Engineer: This site on the plasmid stabilization protein mixes exposed hydrophobic side chains with charged ones, across helices and a strand. A binder has to cover the greasy surface without burying polar groups that lack partners.

The target sequence is: MKRRHVVLSPEALADLRWIYDTIASAAGNATAMRYIERIEAHCRGLDHASERGTRRDDLRPGLRVIGFERRVTVTFTVESDQVVIFRVFYGGANWEDEL

The starting design, a 64-residue helical minibinder, is: SKKKIEARLRFQKYFLRYGMEYLDRKGNKEMYDYFKKLYGRVEENSPEISREIDAAFDELRRSL

Structure prediction before any mutation:
């Protein structure tokens, strides 16, 4: 099975900051950081069997989408030697409008 | 509080580390070295360092 490096795009990093701030505001900084760490661990898990999720070429050529828990949507592309995490959405609704 | 500060510093280190991974893969050595410099200064916990980290993030987004 091929292993790939998982790289978070600057857009995904901005998304993670927003998610951190949102959860920290609602539940405290430690809770927010634990949630970010769980999201990151799932993203890193795309280093194997990377061609998972649902293809959404209609939104962006090569885009794949996979859920994490009920509230998180991870969007990513698979290249020959890397997986690029493009966006990470929290909250479940209307994320497609932000692509 | 000490817990708020610790969590913020951990998040800032996450941000810079993942930024460095992205920049390394893109071959942007100049910005990579800048992120690395900031990474080593996160524990200073100063408003100046926090502002520089935010500015570095903004610059990364503009470089796309």
């Amino acid at each position: 099975m091929k292993r790939r490096h998982v790289v978070l795009s600057p857009e995904a990093l901005a998304d993670l900051r927003w998610i951190y701030d949102t959860i920290a505001s609602a539940a405290g900084n430690a809770t927010a950081m634990r949630y970010i760490e769980r999201i990151e661990a799932h993203c890193r898990g795309l280093d194997h069997a990377s061609e998972r999720g649902t293809r959404r070429d209609d939104l962006r050529p090569g885009l794949r989408v996979i859920g994490f828990e009920r509230r998180v949507t991870v969007t990513f592309t698979v290249e020959s030697d890397q997986v690029v995490i493009f966006r990470v959405f929290y909250g479940g609704a209307n994320w497609e409008d932000e692509l | 509080s000490k817990k708020k500060i610790e969590a913020r510093l951990r998040f800032q280190k996450y941000f810079l580390r993942y930024g460095m991974e992205y920049l390394d893969r893109k071959g942007n050595k100049e910005m990579y070295d800048y992120f690395k410099k900031l990474y080593g200064r996160v524990e200073e916990n100063s408003p100046e360092i926090s502002r520089e980290i935010d500015a570095a993030f903004d610059e990364l987004r503009r470089s796309l």

Analyst: Every structure and outcome here is a computed prediction, with no experimental check. In the starting model, the binder's first helix supplies most of the interface, and its third helix sits alongside.

Engineer: Is binding preserved, improved or reduced following A7G in the binder's first helix?

Analyst: Preserved, in the prediction. Alanine rests against target N29, whereas glycine only grazes target Y20, N29 and M33. The methyl group seems to contribute little. The starting design remains the template, meaning the best design so far, on which each mutant is built and against which it is judged.

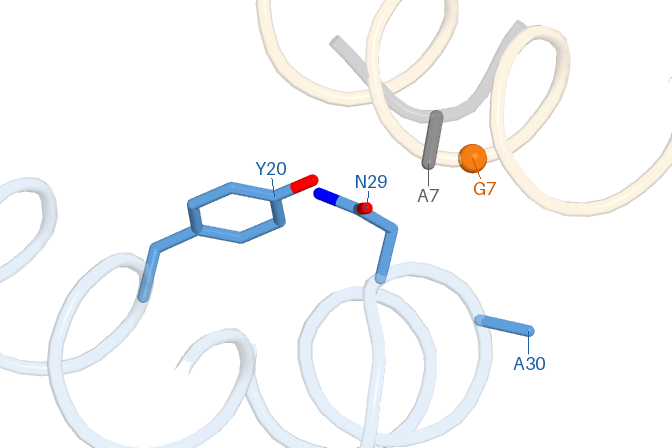
Binder edit A7G near target Y20, N29 and A30, with the old side chain gray, the new one orange and target residues blue. Dashes in these pictures mark polar contacts in a single prediction; the text goes by what most predictions agree on, which may be fewer bonds.

Engineer: Will the target be bound less tightly after F57V?

Analyst: No, about equally tightly, as modelled. This third-helix phenylalanine lies against target L13 and A14, while valine hardly reaches A14. The large ring appears dispensable, but removing it gains nothing, so the template stays.

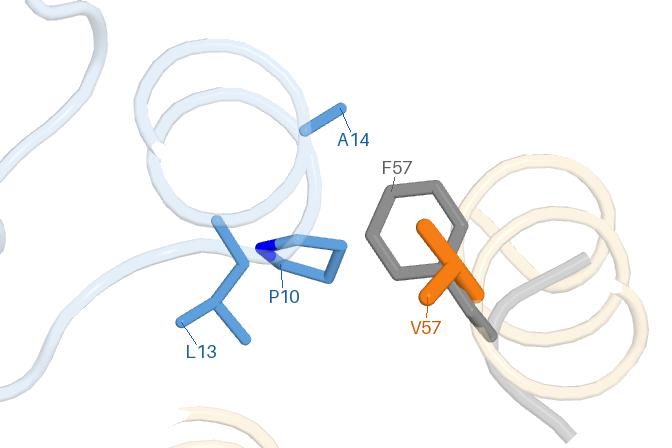
Binder edit F57V beside target P10, L13 and A14.

Engineer: Is R61F harmful or helpful to the complex?

Analyst: Neither; it is predicted to be roughly neutral. Arginine, on the third helix, touches target A14, and phenylalanine reaches L13 too. Binder F15 picks up target L16, and binder D58 forms a salt bridge with target R17. However, binder Y22 loses target V7 and S9, and binder L60 loses target P10. These changes may cancel, and the edit is not kept.

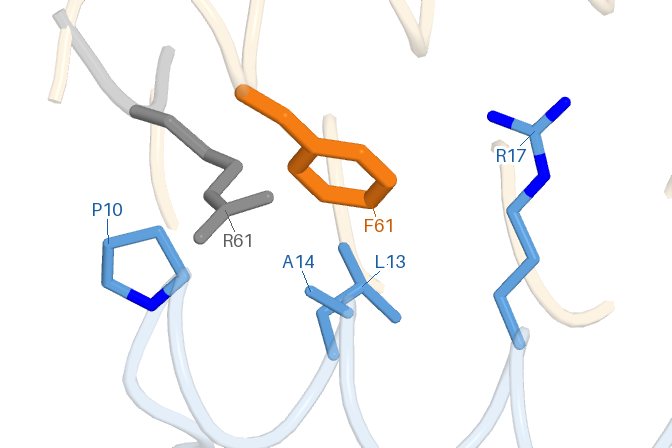
Binder edit R61F with target P10, L13, A14 and R17.

Engineer: Is F11H an upgrade?

Analyst: No, more of a predicted sidegrade. From the first helix, phenylalanine contacts target R17, Y20 and M33, while the smaller, more polar histidine keeps only Y20. Binder K4 and R10 also slip off target N29 and M33, respectively, though binder F15 gains target L16. The contacts don't explain why this costs so little. The template keeps F11.

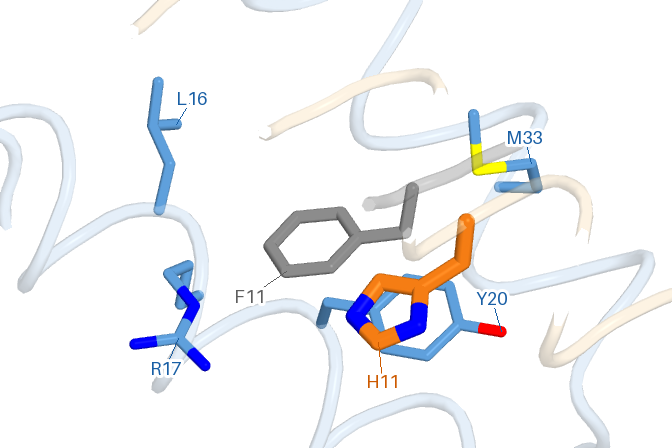
Binder edit F11H among target L16, R17, Y20 and M33.

Engineer: Does F15I tend to improve or spoil binding?

Analyst: It improves predicted binding by a large margin. Phenylalanine, midway along the first helix, meets only target L13. Isoleucine nestles against target L13, L16 and R17, so its compact, branched shape probably fits this patch better than a broad ring. Binder Y14 also gains a hydrogen bond to target E40, while binder Y18 loses target L13. This mutant becomes the template.

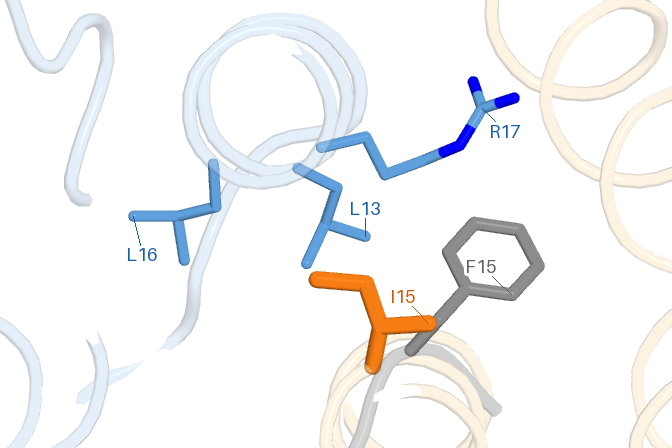
Binder edit F15I beside target L13, L16 and R17.

Engineer: Does Y22I leave binding unchanged?

Analyst: No, predicted binding goes down. Tyrosine, late in the first helix, spans target V7, S9 and P10, where the strand leads into a helix. Isoleucine touches target P10 and L13 but misses the strand. Binder Y18 regains target L13 but loses R44, binder I15 loses target L16, and binder R25 loses target H5. Tyrosine's reach seems to matter, and the template retains it.

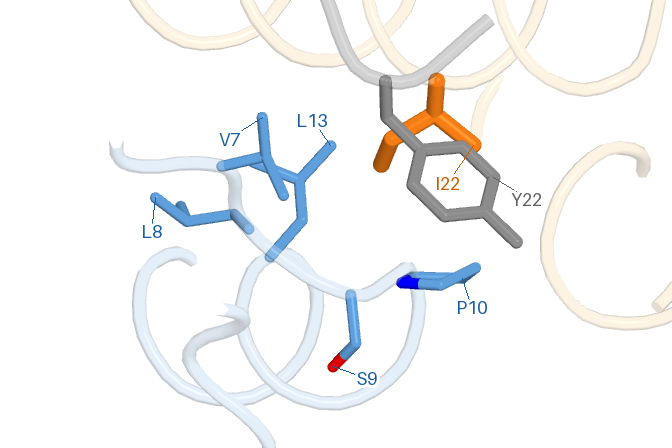
Binder edit Y22I with target V7, L8, S9, P10 and L13.

Engineer: Is binding preserved, improved or reduced following Y22V?

Analyst: Greatly reduced, according to the prediction. Of tyrosine's target partners, valine keeps only P10. Binder Y18 again picks up target L13, but binder R25 loses its contact with target H5 and its hydrogen bond to target Q82. The decline from tyrosine through isoleucine to valine suggests that shrinking this side chain leaves too much surface uncovered. The template is unchanged.

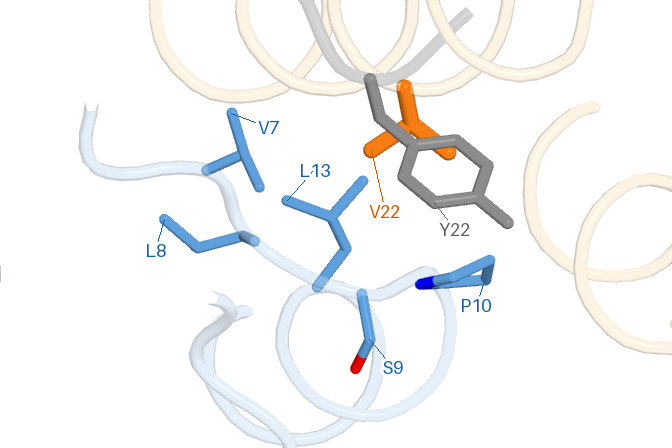
Binder edit Y22V with target V7, L8, S9, P10 and L13.

Engineer: Will the target be bound less tightly after F11I?

Analyst: Yes, far less tightly, as computed. In the template, F11 sits among target R17, Y20, M33 and I36. The isoleucine mutant cannot be placed reliably on the target, so there are no new contacts to interpret. Since histidine is tolerated here, a flat ring may matter more than hydrophobicity alone, although that comparison comes from the starting design. Binder F11 stays.

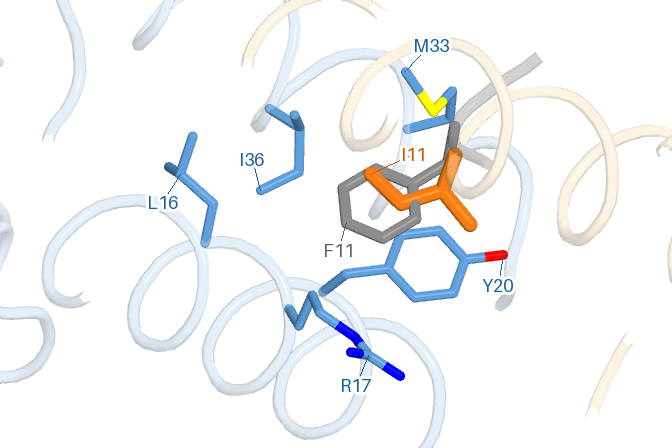
Binder edit F11I with target L16, R17, Y20, M33 and I36.

Engineer: Is K4E harmful or helpful to the complex?

Analyst: Helpful, in the model. Lysine, near the start of the first helix, simply leans on target N29. Glutamate touches target G28 and N29 and hydrogen-bonds to the backbone of N29 and A30, while its own backbone bonds to N29. Those residues begin a target helix, where exposed backbone amides generally welcome a negative charge, which plausibly explains the gain. It comes despite binder K3 approaching the similarly charged target R34, binder Y14 losing its hydrogen bond to target E40, and binder L64 leaving target E11. The template now carries K4E+F15I.

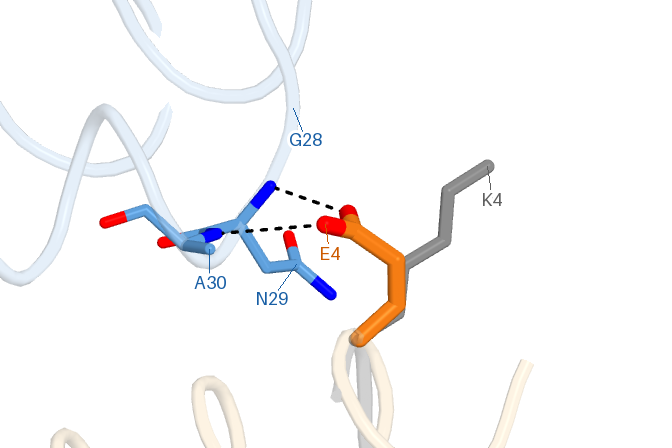
Binder edit K4E near target G28, N29 and A30.

Engineer: Is R25M an upgrade?

Analyst: No, a sidegrade by prediction. At the far end of the first helix, arginine lies against target H5 and V7. Methionine meets target V7 and Q82 instead, and binder L64 recovers target E11. A long side chain apparently serves here with or without charge. The template keeps R25.

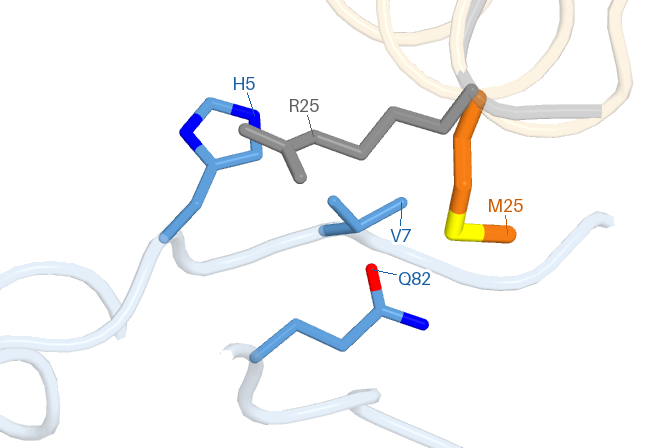
Binder edit R25M beside target H5, V7 and Q82.

Engineer: Does R10K tend to improve or spoil binding?

Analyst: It is predicted to do neither. At this first-helix position, both side chains rest on target M33 and form a salt bridge with target E37, as suits a carbon chain with a positive tip. Binder R25 gains target Q82, and binder K3 is no longer close to target R34, without evident benefit. The edit is not carried forward.

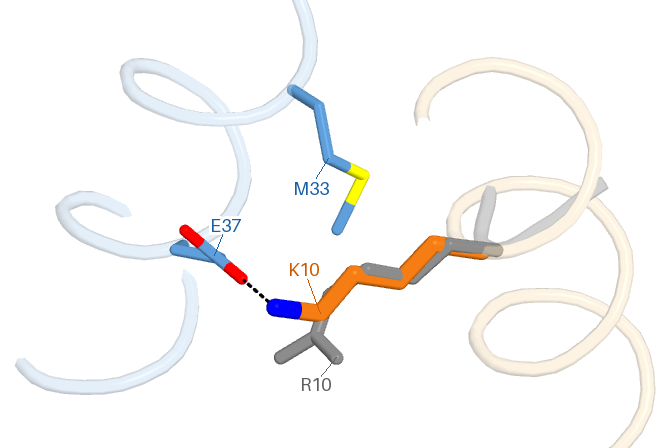
Binder edit R10K with target M33 and E37.

Engineer: Does L64M leave binding unchanged?

Analyst: Yes, modelled binding is essentially unchanged. The binder's last residue touches target P10 as either leucine or methionine. They are hydrophobic and similar in size, which probably makes them interchangeable here. The template keeps leucine.

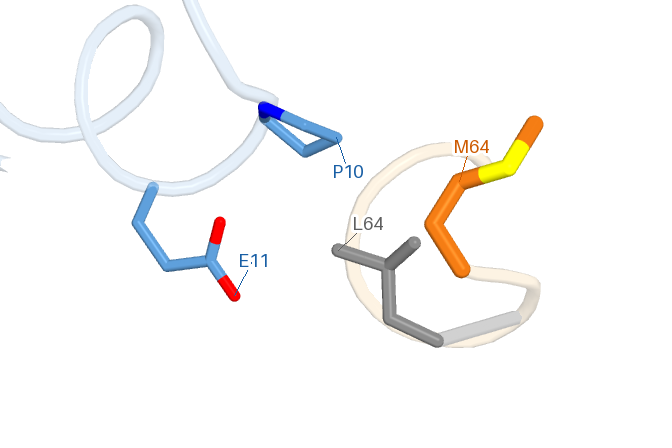
Binder edit L64M near target P10 and E11.

Engineer: Is binding preserved, improved or reduced following Y14M+Y18H?

Analyst: Improved, in the prediction. These positions lie a turn apart on the first helix. Binder Y14 contacts target M33 and E37, and the flexible methionine extends that to I36 and E40. At binder position 18, histidine gives up target L13 but keeps tyrosine's contacts with target L8 and E40, including the hydrogen bond to E40. Binder R25 also gains target Q82. Slimmer side chains may let the helices fit more closely, but neither edit can be credited alone. Both join the template.

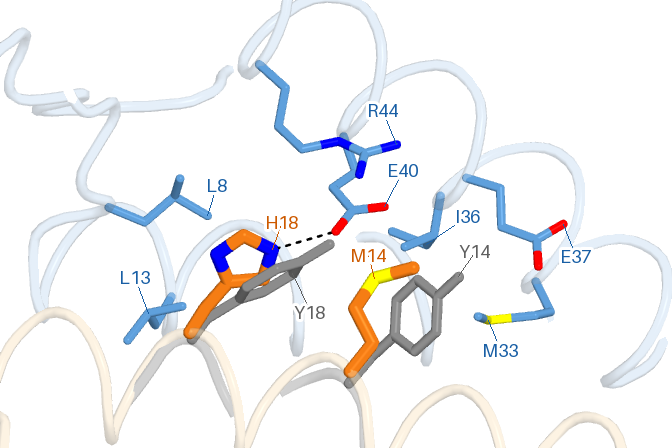
Binder edits Y14M+Y18H with target L8, L13, M33, I36, E37, E40 and R44.

Engineer: Will the target be bound less tightly after A7F+R61Y?

Analyst: No, it is expected to be bound about as tightly. On the first helix, phenylalanine adds target M33 to alanine's contacts with N29 and A30. On the third, tyrosine keeps arginine's contact with target A14 and adds E11. Touching more surface brings no clear reward for this pair, and the template takes neither edit.

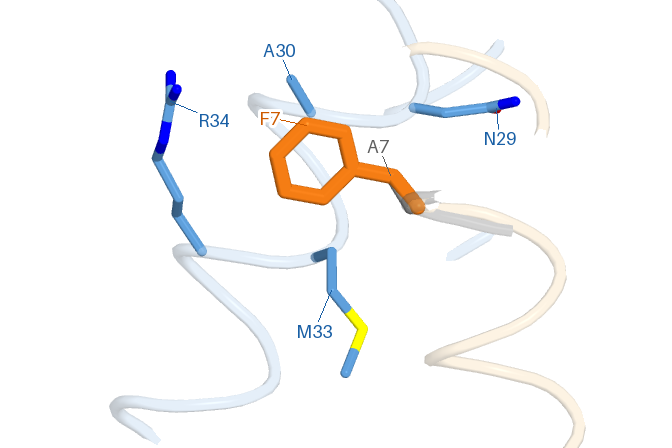
Binder edit A7F beside target N29, A30, M33 and R34.

Engineer: Is M14R+H18L harmful or helpful to the complex?

Analyst: Neither; the computed effect is roughly neutral. Arginine keeps target M33 and E40 and forms a salt bridge with E40, but loses I36 and E37 and approaches the positive target R44. Leucine keeps target L8 and E40 and adds L13, but cannot make histidine's hydrogen bond. Elsewhere, a salt bridge forms between binder E21 and target R44, while that between binder D58 and target R17 disappears. The trades may balance, and the template stays.

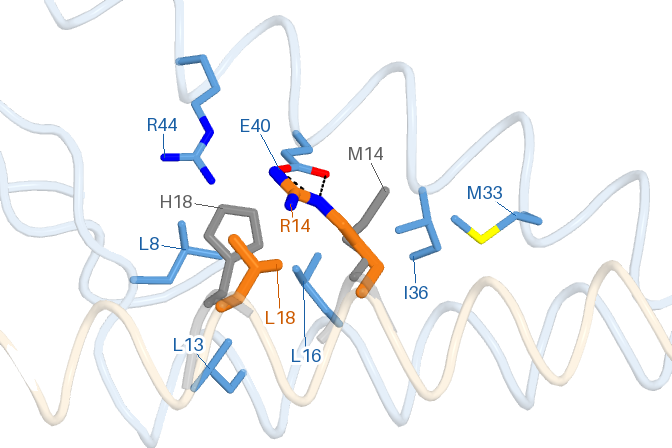
Binder edits M14R+H18L with target L8, L13, L16, M33, I36, E40 and R44.

Engineer: Is L60F an upgrade?

Analyst: No, it is modelled as a sidegrade. Both side chains reach target P10 from the third helix. Contact with target L13 passes from binder I15 to binder H18, and binder Y22 loses target V7. The larger ring seems only to rearrange the packing, so the template keeps L60.

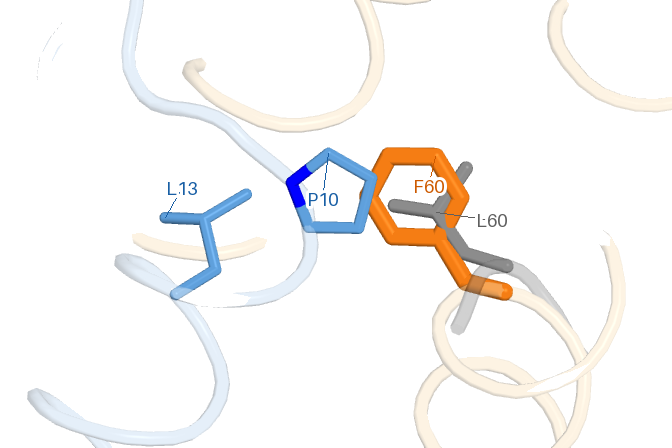
Binder edit L60F near target P10 and L13.

Engineer: Which design ranks best overall?

Analyst: The one carrying K4E+Y14M+F15I+Y18H. It ranks far above the start, with a confidently predicted interface.

Its sequence is: SKKEIEARLRFQKMILRHGMEYLDRKGNKEMYDYFKKLYGRVEENSPEISREIDAAFDELRRSL

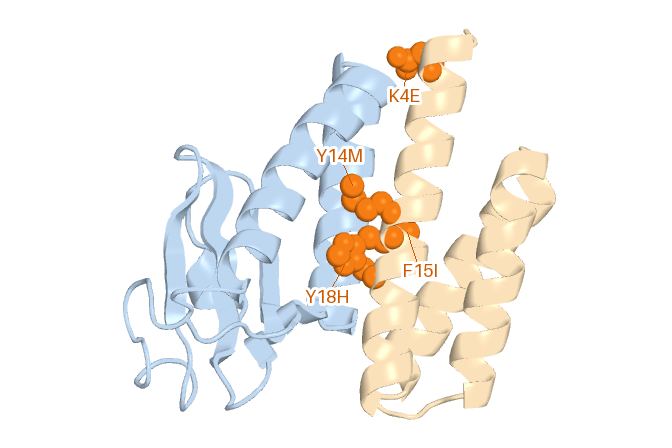
The whole final complex, with the target pale blue, the binder pale orange and side chains that differ from the start as orange spheres.

Engineer: What does this target want from a binder?

Analyst: The predictions favor an interface carried by the binder's first helix. They prefer glutamate at position 4, facing the backbone of target N29 and A30, and a ring at 11 beside target Y20. Position 15 does best with compact, hydrophobic isoleucine against target L13, L16 and R17, and position 22 with tyrosine spanning target V7 to P10. At binder positions 14 and 18, methionine with histidine outranks the tyrosine pair, and arginine with leucine does about as well, each pairing offering target E40 a polar partner.

The edits at binder positions 7, 10, 25, 57, 60, 61 and 64 make little predicted difference, even when they add bulk. What the predictions disfavor is replacing the binder's ring at 11 or 22 with a short, branched side chain, although that same kind of edit brings a large predicted gain at 15.